# Fitting a minibinder around a phenylalanine

A phenylalanine on one helix marked the binding site on this target, a putative signal transducing protein from Mangrovibacterium. A 77-residue minibinder met it with its first and third helices. All structures and binding effects described here were computed with a model, not measured.

Target sequence: MEKDFVLIYRTTVPFQAEIARDLLTDNGVNCVVLNQQDSAIPSFGEMKVYVHQNDREQALNLLKNLIN

Starting binder: EEFISKSMMEIIDDFLRKKLRRARENGSSSRTIRIIANALRRVRALMRANRSGDDDTYPISEEEITEIMREVLEALQ

In silico complex, binder last:
Amino acid sequence: MEKDFVLIYRTTVPFQAEIARDLLTDNGVNCVVLNQQDSAIPSFGEMKVYVHQNDREQALNLLKNLIN
Amino acid sequence: EEFISKSMMEIIDDFLRKKLRRARENGSSSRTIRIIANALRRVRALMRANRSGDDDTYPISEEEITEIMREVLEALQ
């Protein structure tokens, strides 16, 4: 995991994570999606979407309707 | 009580339309195209059935949509 990547979206619903990835990728924003099902951390069962910090504002704008 | 928002249903519709268009353009199997087309029809039927109700959400459970979308995602993979 690159130290410059930041969390922008999380969900327990798999299709929402895939829609987010698809929207970001279609707009040229690289993202990483992590599934935390096996984590010892209390957030297990969540999918987390990260983007590079330089893309944060663009990514948040692209996902604004999904986040709400 | 876990109803899906109108904005989320519109996002799902846009996603399915895009994937259906791409599946046809890329020559995906007839099975894959039918799964996506059927999901889009089901989503649109659910949206139509609830148009005349209250305006903030559809009385469509999140679980029902999740199952429809699971079938699509498996077909795309």
């Amino acid at each position: 995991m690159e130290k410059d990547f930041v969390l922008i979206y999380r969900t327990t619903v798999p299709f929402q994570a895939e829609i987010a990835r698809d929207l970001l990728t279609d707009n040229g924003v690289n993202c990483v999606v992590l599934n935390q099902q096996d984590s010892a951390i209390p957030s297990f069962g969540e999918m987390k979407v990260y983007v590079h910090q330089n893309d944060r504002e663009q990514a948040l704008n692209l996902l604004k309707n999904l986040i709400n | 009580e876990e109803f899906i928002s109108k904005s989320m249903m519109e996002i799902i519709d846009d996603f399915l339309r895009k994937k259906l268009r791409r599946a046809r353009e890329n020559g995906s199997s007839s099975r894959t195209i039918r799964i996506i087309a059927n999901a889009l029809r089901r989503v649109r039927a659910l949206m139509r059935a609830n148009r005349s109700g209250d305006d903030d959400t559809y009385p469509i459970s999140e679980e029902e949509i999740t199952e429809i979308m699971r079938e699509v995602l498996e077909a795309l993979q």

That phenylalanine was target Phe15. Nearby on the target lay a largely nonpolar patch of Ile19, Asn65 and Leu66, and an acidic edge of Asp22 and Asp26. The binder had a Phe15 of its own. Each mutant was built on and compared with the template, meaning the best design so far.

## The patch around target Ile19

The first mutant was Ile11Glu + Glu62Arg + Leu73Phe. Binder Ile11 had rested on the patch, Glu62 had grazed target Val13 and Gln16, and Leu73 had lain against target Phe15 and Glu18. Computed binding went down. Glu11 hydrogen-bonded to target Asn65 but left Ile19, while Arg62 met target Val13 and Phe73 kept the leucine's partners. The hydrogen bond may not have repaid the cost of putting a charge on a greasy surface.

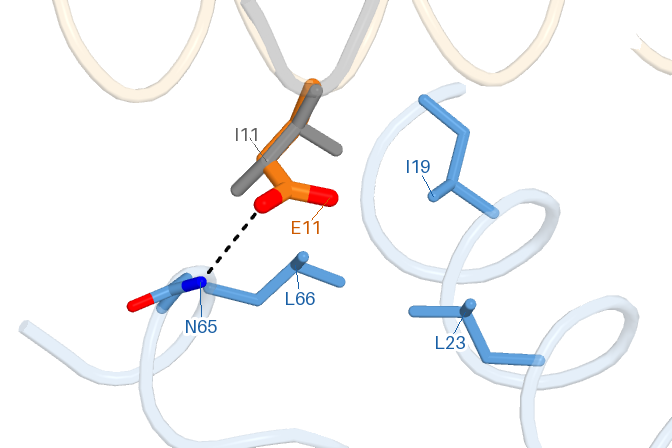
Ile11Glu beside target Ile19, Asn65 and Leu66, with the old side chain gray, the new one orange and target residues blue. Here and below, any dashes link polar atoms that lie close in one sampled model; only those that persist from model to model count as bonds in the text.

Phe15His + Ile65Phe changed the binder ring lying on target Ile19 and Asp22, along with a third-helix neighbor of target Phe15. Computed binding went down sharply, and the model could not place the binder reliably. Histidine may have been too polar for the patch, or Phe65 too bulky.

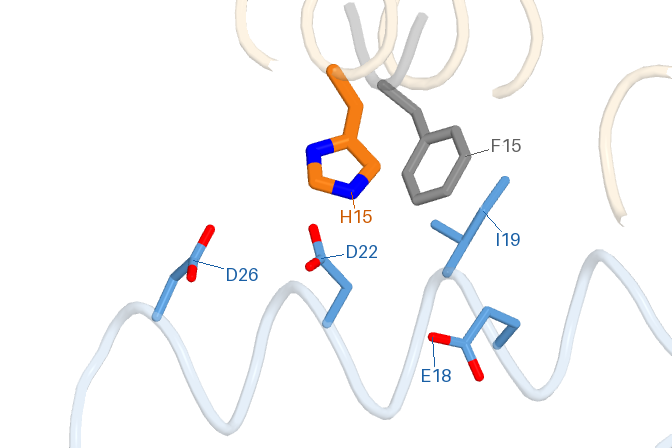
Phe15His, overlaid on the template's pose, near target Glu18, Ile19 and Asp22.

Ile11Tyr + Lys18His replaced the isoleucine on the patch and a lysine that formed salt bridges with target Asp22 and Asp26. Computed binding fell a long way. Tyr11 kept the patch, reached target Leu23 and hydrogen-bonded to the backbone of target Leu62, but the mostly uncharged His18 only brushed the aspartates, and binder Thr66 left target Phe15. The lost salt bridges plausibly outweighed anything the tyrosine added.

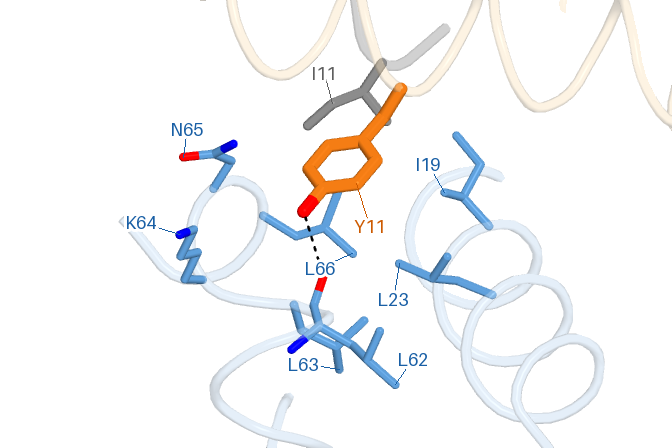
Ile11Tyr among target Ile19, Leu23, Leu62, Asn65 and Leu66.

## Along the first helix

In Ile4Leu + Arg22Pro, the loop isoleucine had skimmed target Phe15, and the arginine had paired with target Asp26. Computed binding went down. Leu4 stayed peripheral, and Pro22 made no lasting contact. Besides removing a salt bridge, proline may have disturbed the helix, since it cannot donate a backbone hydrogen bond.

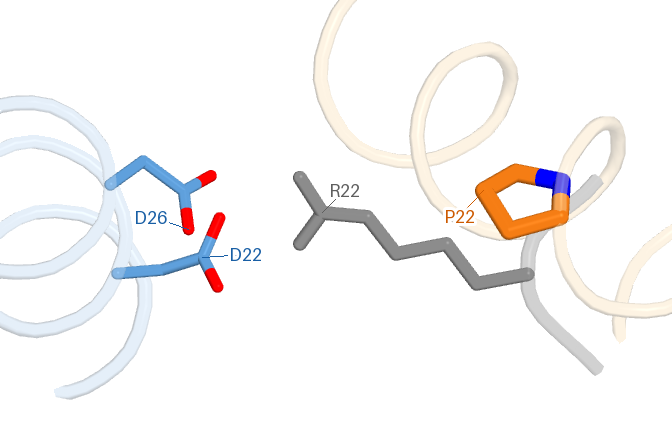
Arg22Pro opposite target Asp22 and Asp26.

Next came Ile12Thr + Phe15Ala. Binder Ile12 had touched target Phe15, and binder Phe15 had covered target Ile19 and Asp22. Computed binding dropped steeply, with no dependable bound structure. Both replacements removed nonpolar surface from the middle of the interface, a likely cause.

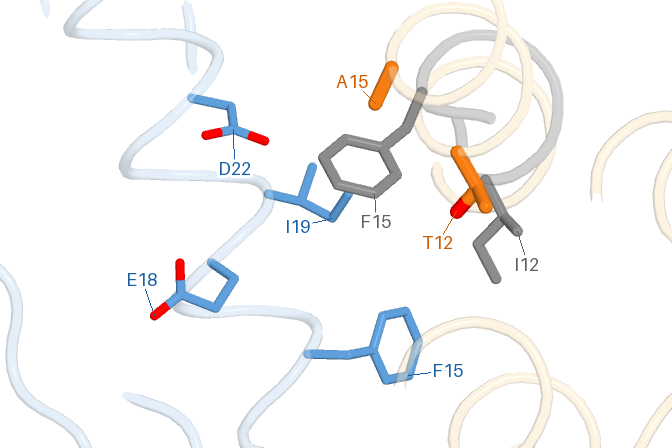
Phe15Ala and Ile12Thr with target Phe15, Glu18, Ile19 and Asp22.

## The rim around target Phe15

Arg22Leu + Thr66Arg altered the arginine paired with target Asp26 and a third-helix threonine against target Phe15. Computed binding held about level. Leu22 lost touch with the target, while Arg66 lay along target Val13 and Phe15. Either the salt bridge was dispensable or the new packing made up for it.

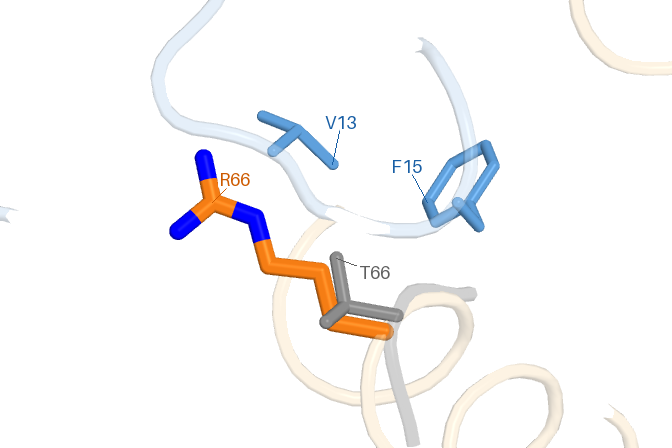
Thr66Arg next to target Val13 and Phe15.

Ile12Val + Glu62Ala shortened an isoleucine on target Phe15 and a glutamate at the fringe of target Val13 and Gln16. There was little change in computed binding. Val12 still reached the ring and Ala62 had no stable partner, so apparently nothing important was lost.

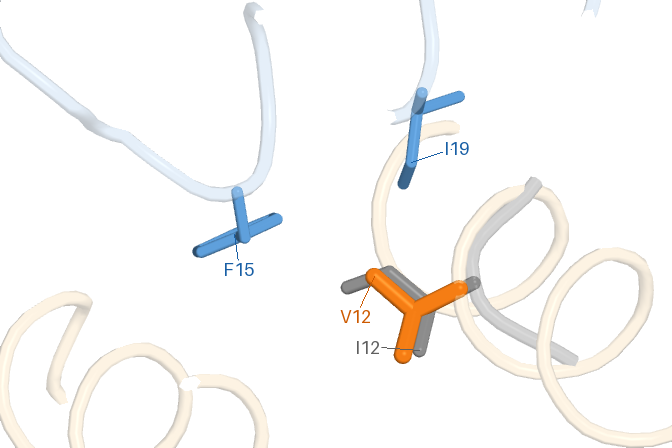
Ile12Val beside target Phe15 and Ile19.

Arg22Trp + Ile65Leu + Thr66Ser replaced the arginine facing target Asp26 and two neighbors of target Phe15. Computed binding went down. Trp22 found no lasting contact, though Leu65 and Ser66 stayed on the ring. Since losing this salt bridge had been tolerated before, the contacts alone did not explain the decline.

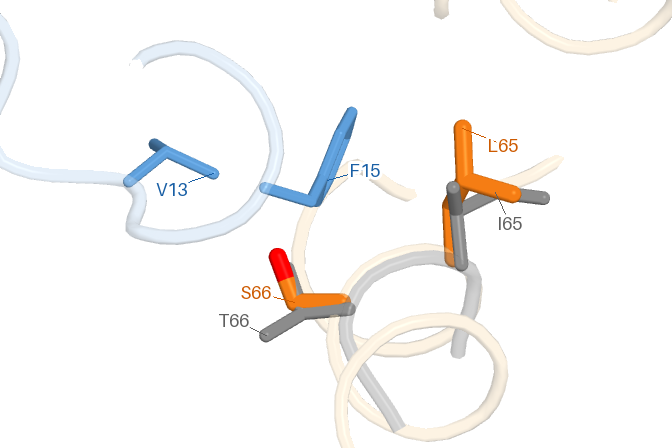
Thr66Ser and Ile65Leu near target Val13 and Phe15.

## Between the patch and the ring

In Ile11Leu + Arg44Thr + Thr66Ala, the isoleucine had sat on the patch, the second-helix arginine had lacked a regular target partner, and the threonine had touched target Phe15. Computed binding went up, and this mutant became the template. Leu11 lay against target Asn65 and Leu66, Ala66 kept the ring contact, and binder Ser7 now met target Asn65. Leucine may have seated the first helix better, but no replacement was tested alone.

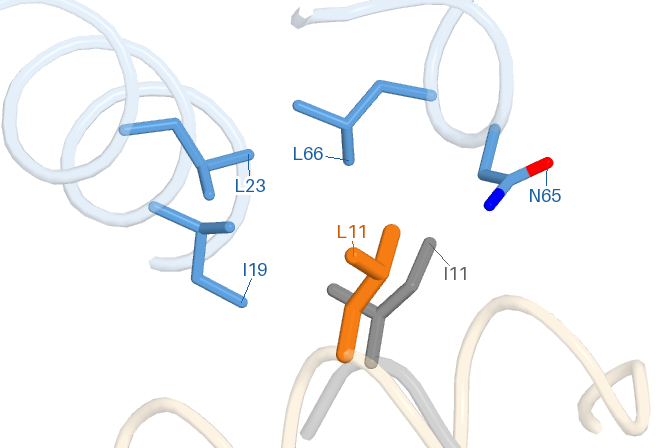
Ile11Leu with target Ile19, Leu23, Asn65 and Leu66.

Ile12Val + Glu62Leu trimmed the isoleucine on target Phe15 and replaced a glutamate that made no consistent contact in this template. Computed binding went up, so both replacements were carried forward. Val12 stayed on target Phe15, joined by binder Leu62 and Met8. Val12 had brought no gain alongside Ala62, which suggested that leucine's added nonpolar cover helped, although the templates differed.

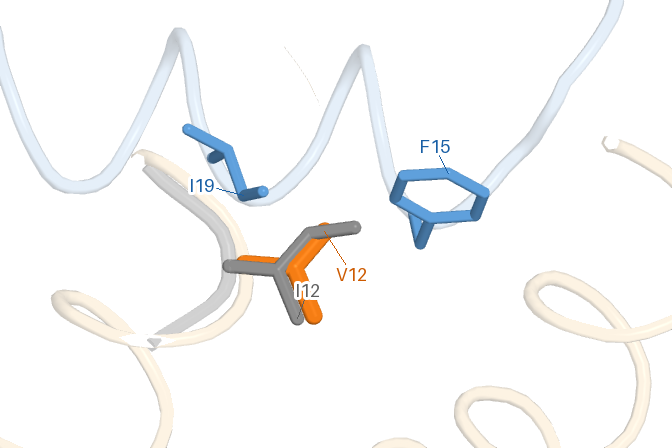
Ile12Val facing target Phe15 and Ile19.

## Along the third helix

Met8Ile + Lys18His + Leu73Tyr spanned the site. Binder Met8 had touched target Phe15, Gln16 and Leu66, Lys18 had bridged the target aspartates, and Leu73 had rested on target Pro14, Phe15 and Glu18. Computed binding went far down, leaving the binder's position uncertain. As in the earlier His18 mutant, lost charge was a suspect, but either of the other replacements could have fitted poorly.

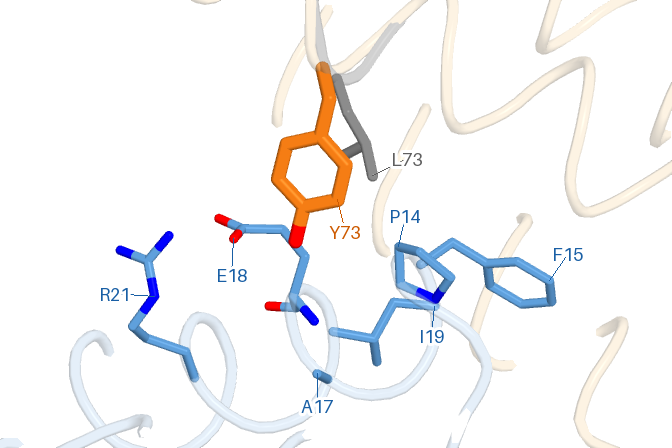
Leu73Tyr, overlaid on the template's pose, near target Pro14, Phe15 and Glu18.

Leu62Tyr + Met69Phe + Leu73Phe put aromatic rings in place of aliphatic side chains that had surrounded target Phe15. The result was a large fall in computed binding. Tyr62 and Phe69 still touched that ring, but Phe73 kept only target Glu18, and target Asp22 traded binder Lys19 for Arg22. The larger, stiffer side chains probably crowded the pocket and shifted the binder.

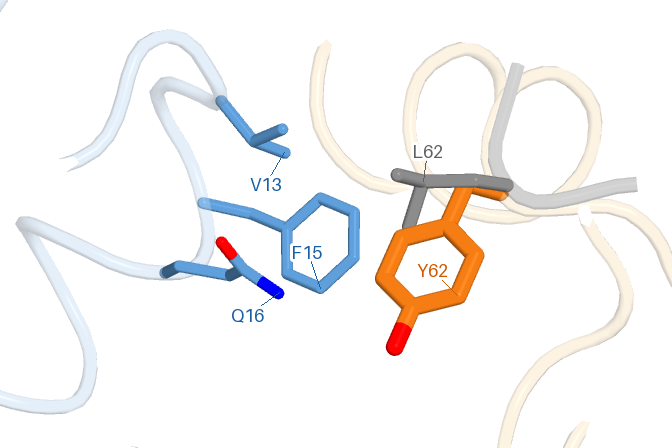
Leu62Tyr beside target Val13, Phe15 and Gln16.

Thr57His + Ala66Thr changed a loop residue with no regular target contact and restored threonine where alanine had touched target Phe15. Computed binding stayed about the same. His57 remained uninvolved and Thr66 met the ring, suggesting that either small residue suited position 66.

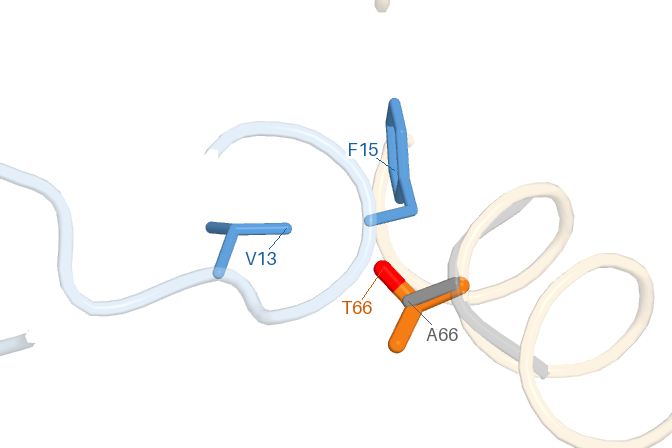
Ala66Thr with target Val13 and Phe15.

## Across the nonpolar face

In Met8Leu + Asp13Leu, the methionine had reached target Phe15, Gln16 and Leu66, while the aspartate had no settled target partner. Computed binding was essentially unchanged. Leu8 let go of target Leu66 and Leu13 stayed out of the interface, but binder Ser7 hydrogen-bonded to the backbone of target Asn65. The loss and gain may have balanced.

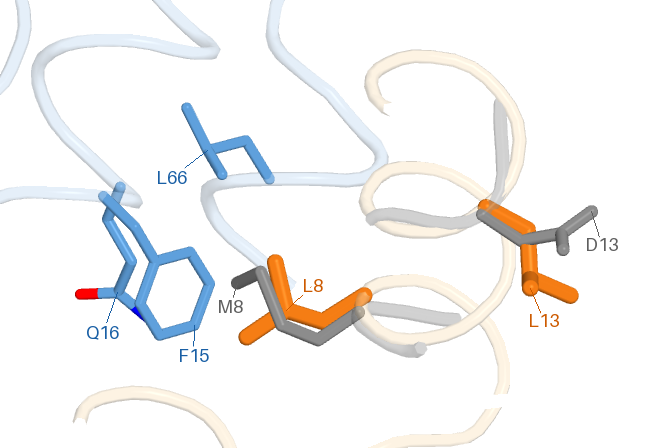
Met8Leu and Asp13Leu, shown with target Phe15, Gln16 and Leu66.

Leu11Met + Ile65His + Leu73Glu replaced the leucine now lying on target Ile19, Asn65 and Leu66, plus two residues flanking target Phe15. Computed binding went down heavily, and no trustworthy pose emerged. Polar and charged side chains probably made a poor lining for the ring's pocket, and methionine's effect could not be separated from theirs.

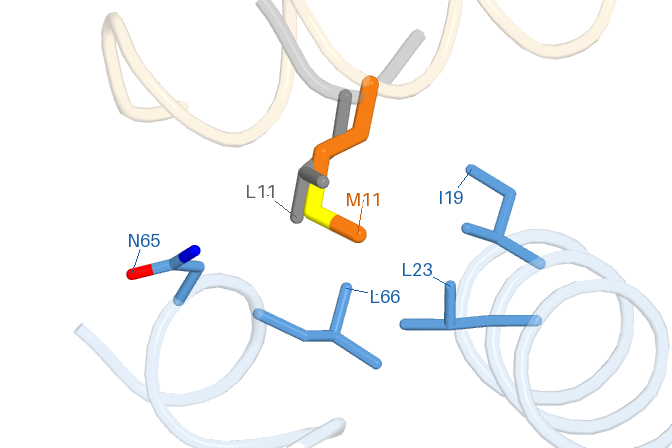
Leu11Met near target Ile19, Leu23, Asn65 and Leu66.

In Leu11Thr + Phe15His + Leu62Phe, binder Leu11 had occupied the patch, binder Phe15 had lain across target Glu18, Ile19 and Asp22, and binder Leu62 had touched target Phe15. Computed binding plunged, and the model settled on no clear arrangement. Reduced nonpolar cover over target Ile19 was a plausible reason, though bulk at position 62 could have contributed.

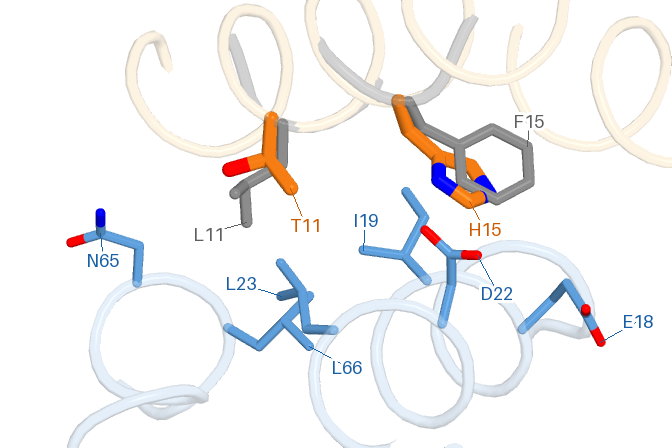
Phe15His and Leu11Thr, overlaid on the template's pose, with target Glu18, Ile19, Asp22, Asn65 and Leu66.

## The interface as a whole

The best design in predicted binding was the starting binder with Ile11Leu + Ile12Val + Arg44Thr + Glu62Leu + Thr66Ala.

Final binder: EEFISKSMMELVDDFLRKKLRRARENGSSSRTIRIIANALRRVTALMRANRSGDDDTYPISLEEIAEIMREVLEALQ

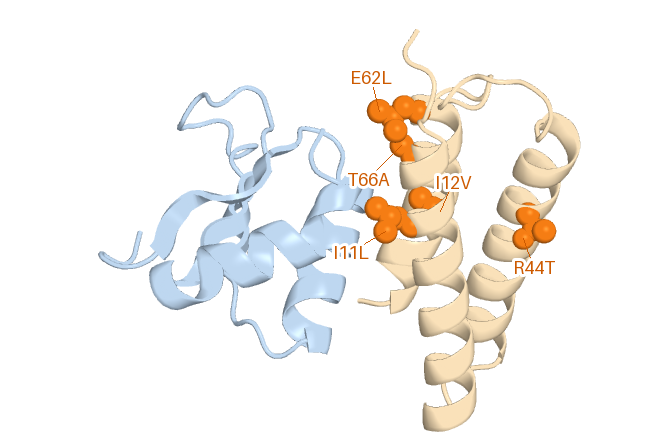
The final complex, with the target pale blue, the binder pale orange and side chains that differ from the start as orange spheres.

The predictions favored an aliphatic pocket around target Phe15, built from binder Met8, Val12, Leu62, Ile65, Ala66, Met69 and Leu73. Leucine at position 8 and threonine at 66 did about as well. On the patch around target Ile19, they favored binder Leu11 and Phe15. At the acidic edge, binder Lys18 paired with target Asp22 and Asp26, supported by binder Lys19 and the apparently more replaceable Arg22.

The changes to avoid were inferred from mutants with several replacements each. In the binder, the predictions disfavored aromatic side chains at 62, 65, 69 and 73, polar ones at 11, 12, 65 and 73, proline in the first helix, and the loss of Phe15 or Lys18. They preferred a snug nonpolar cradle for the target's ring, with positive charge facing the aspartates beside it.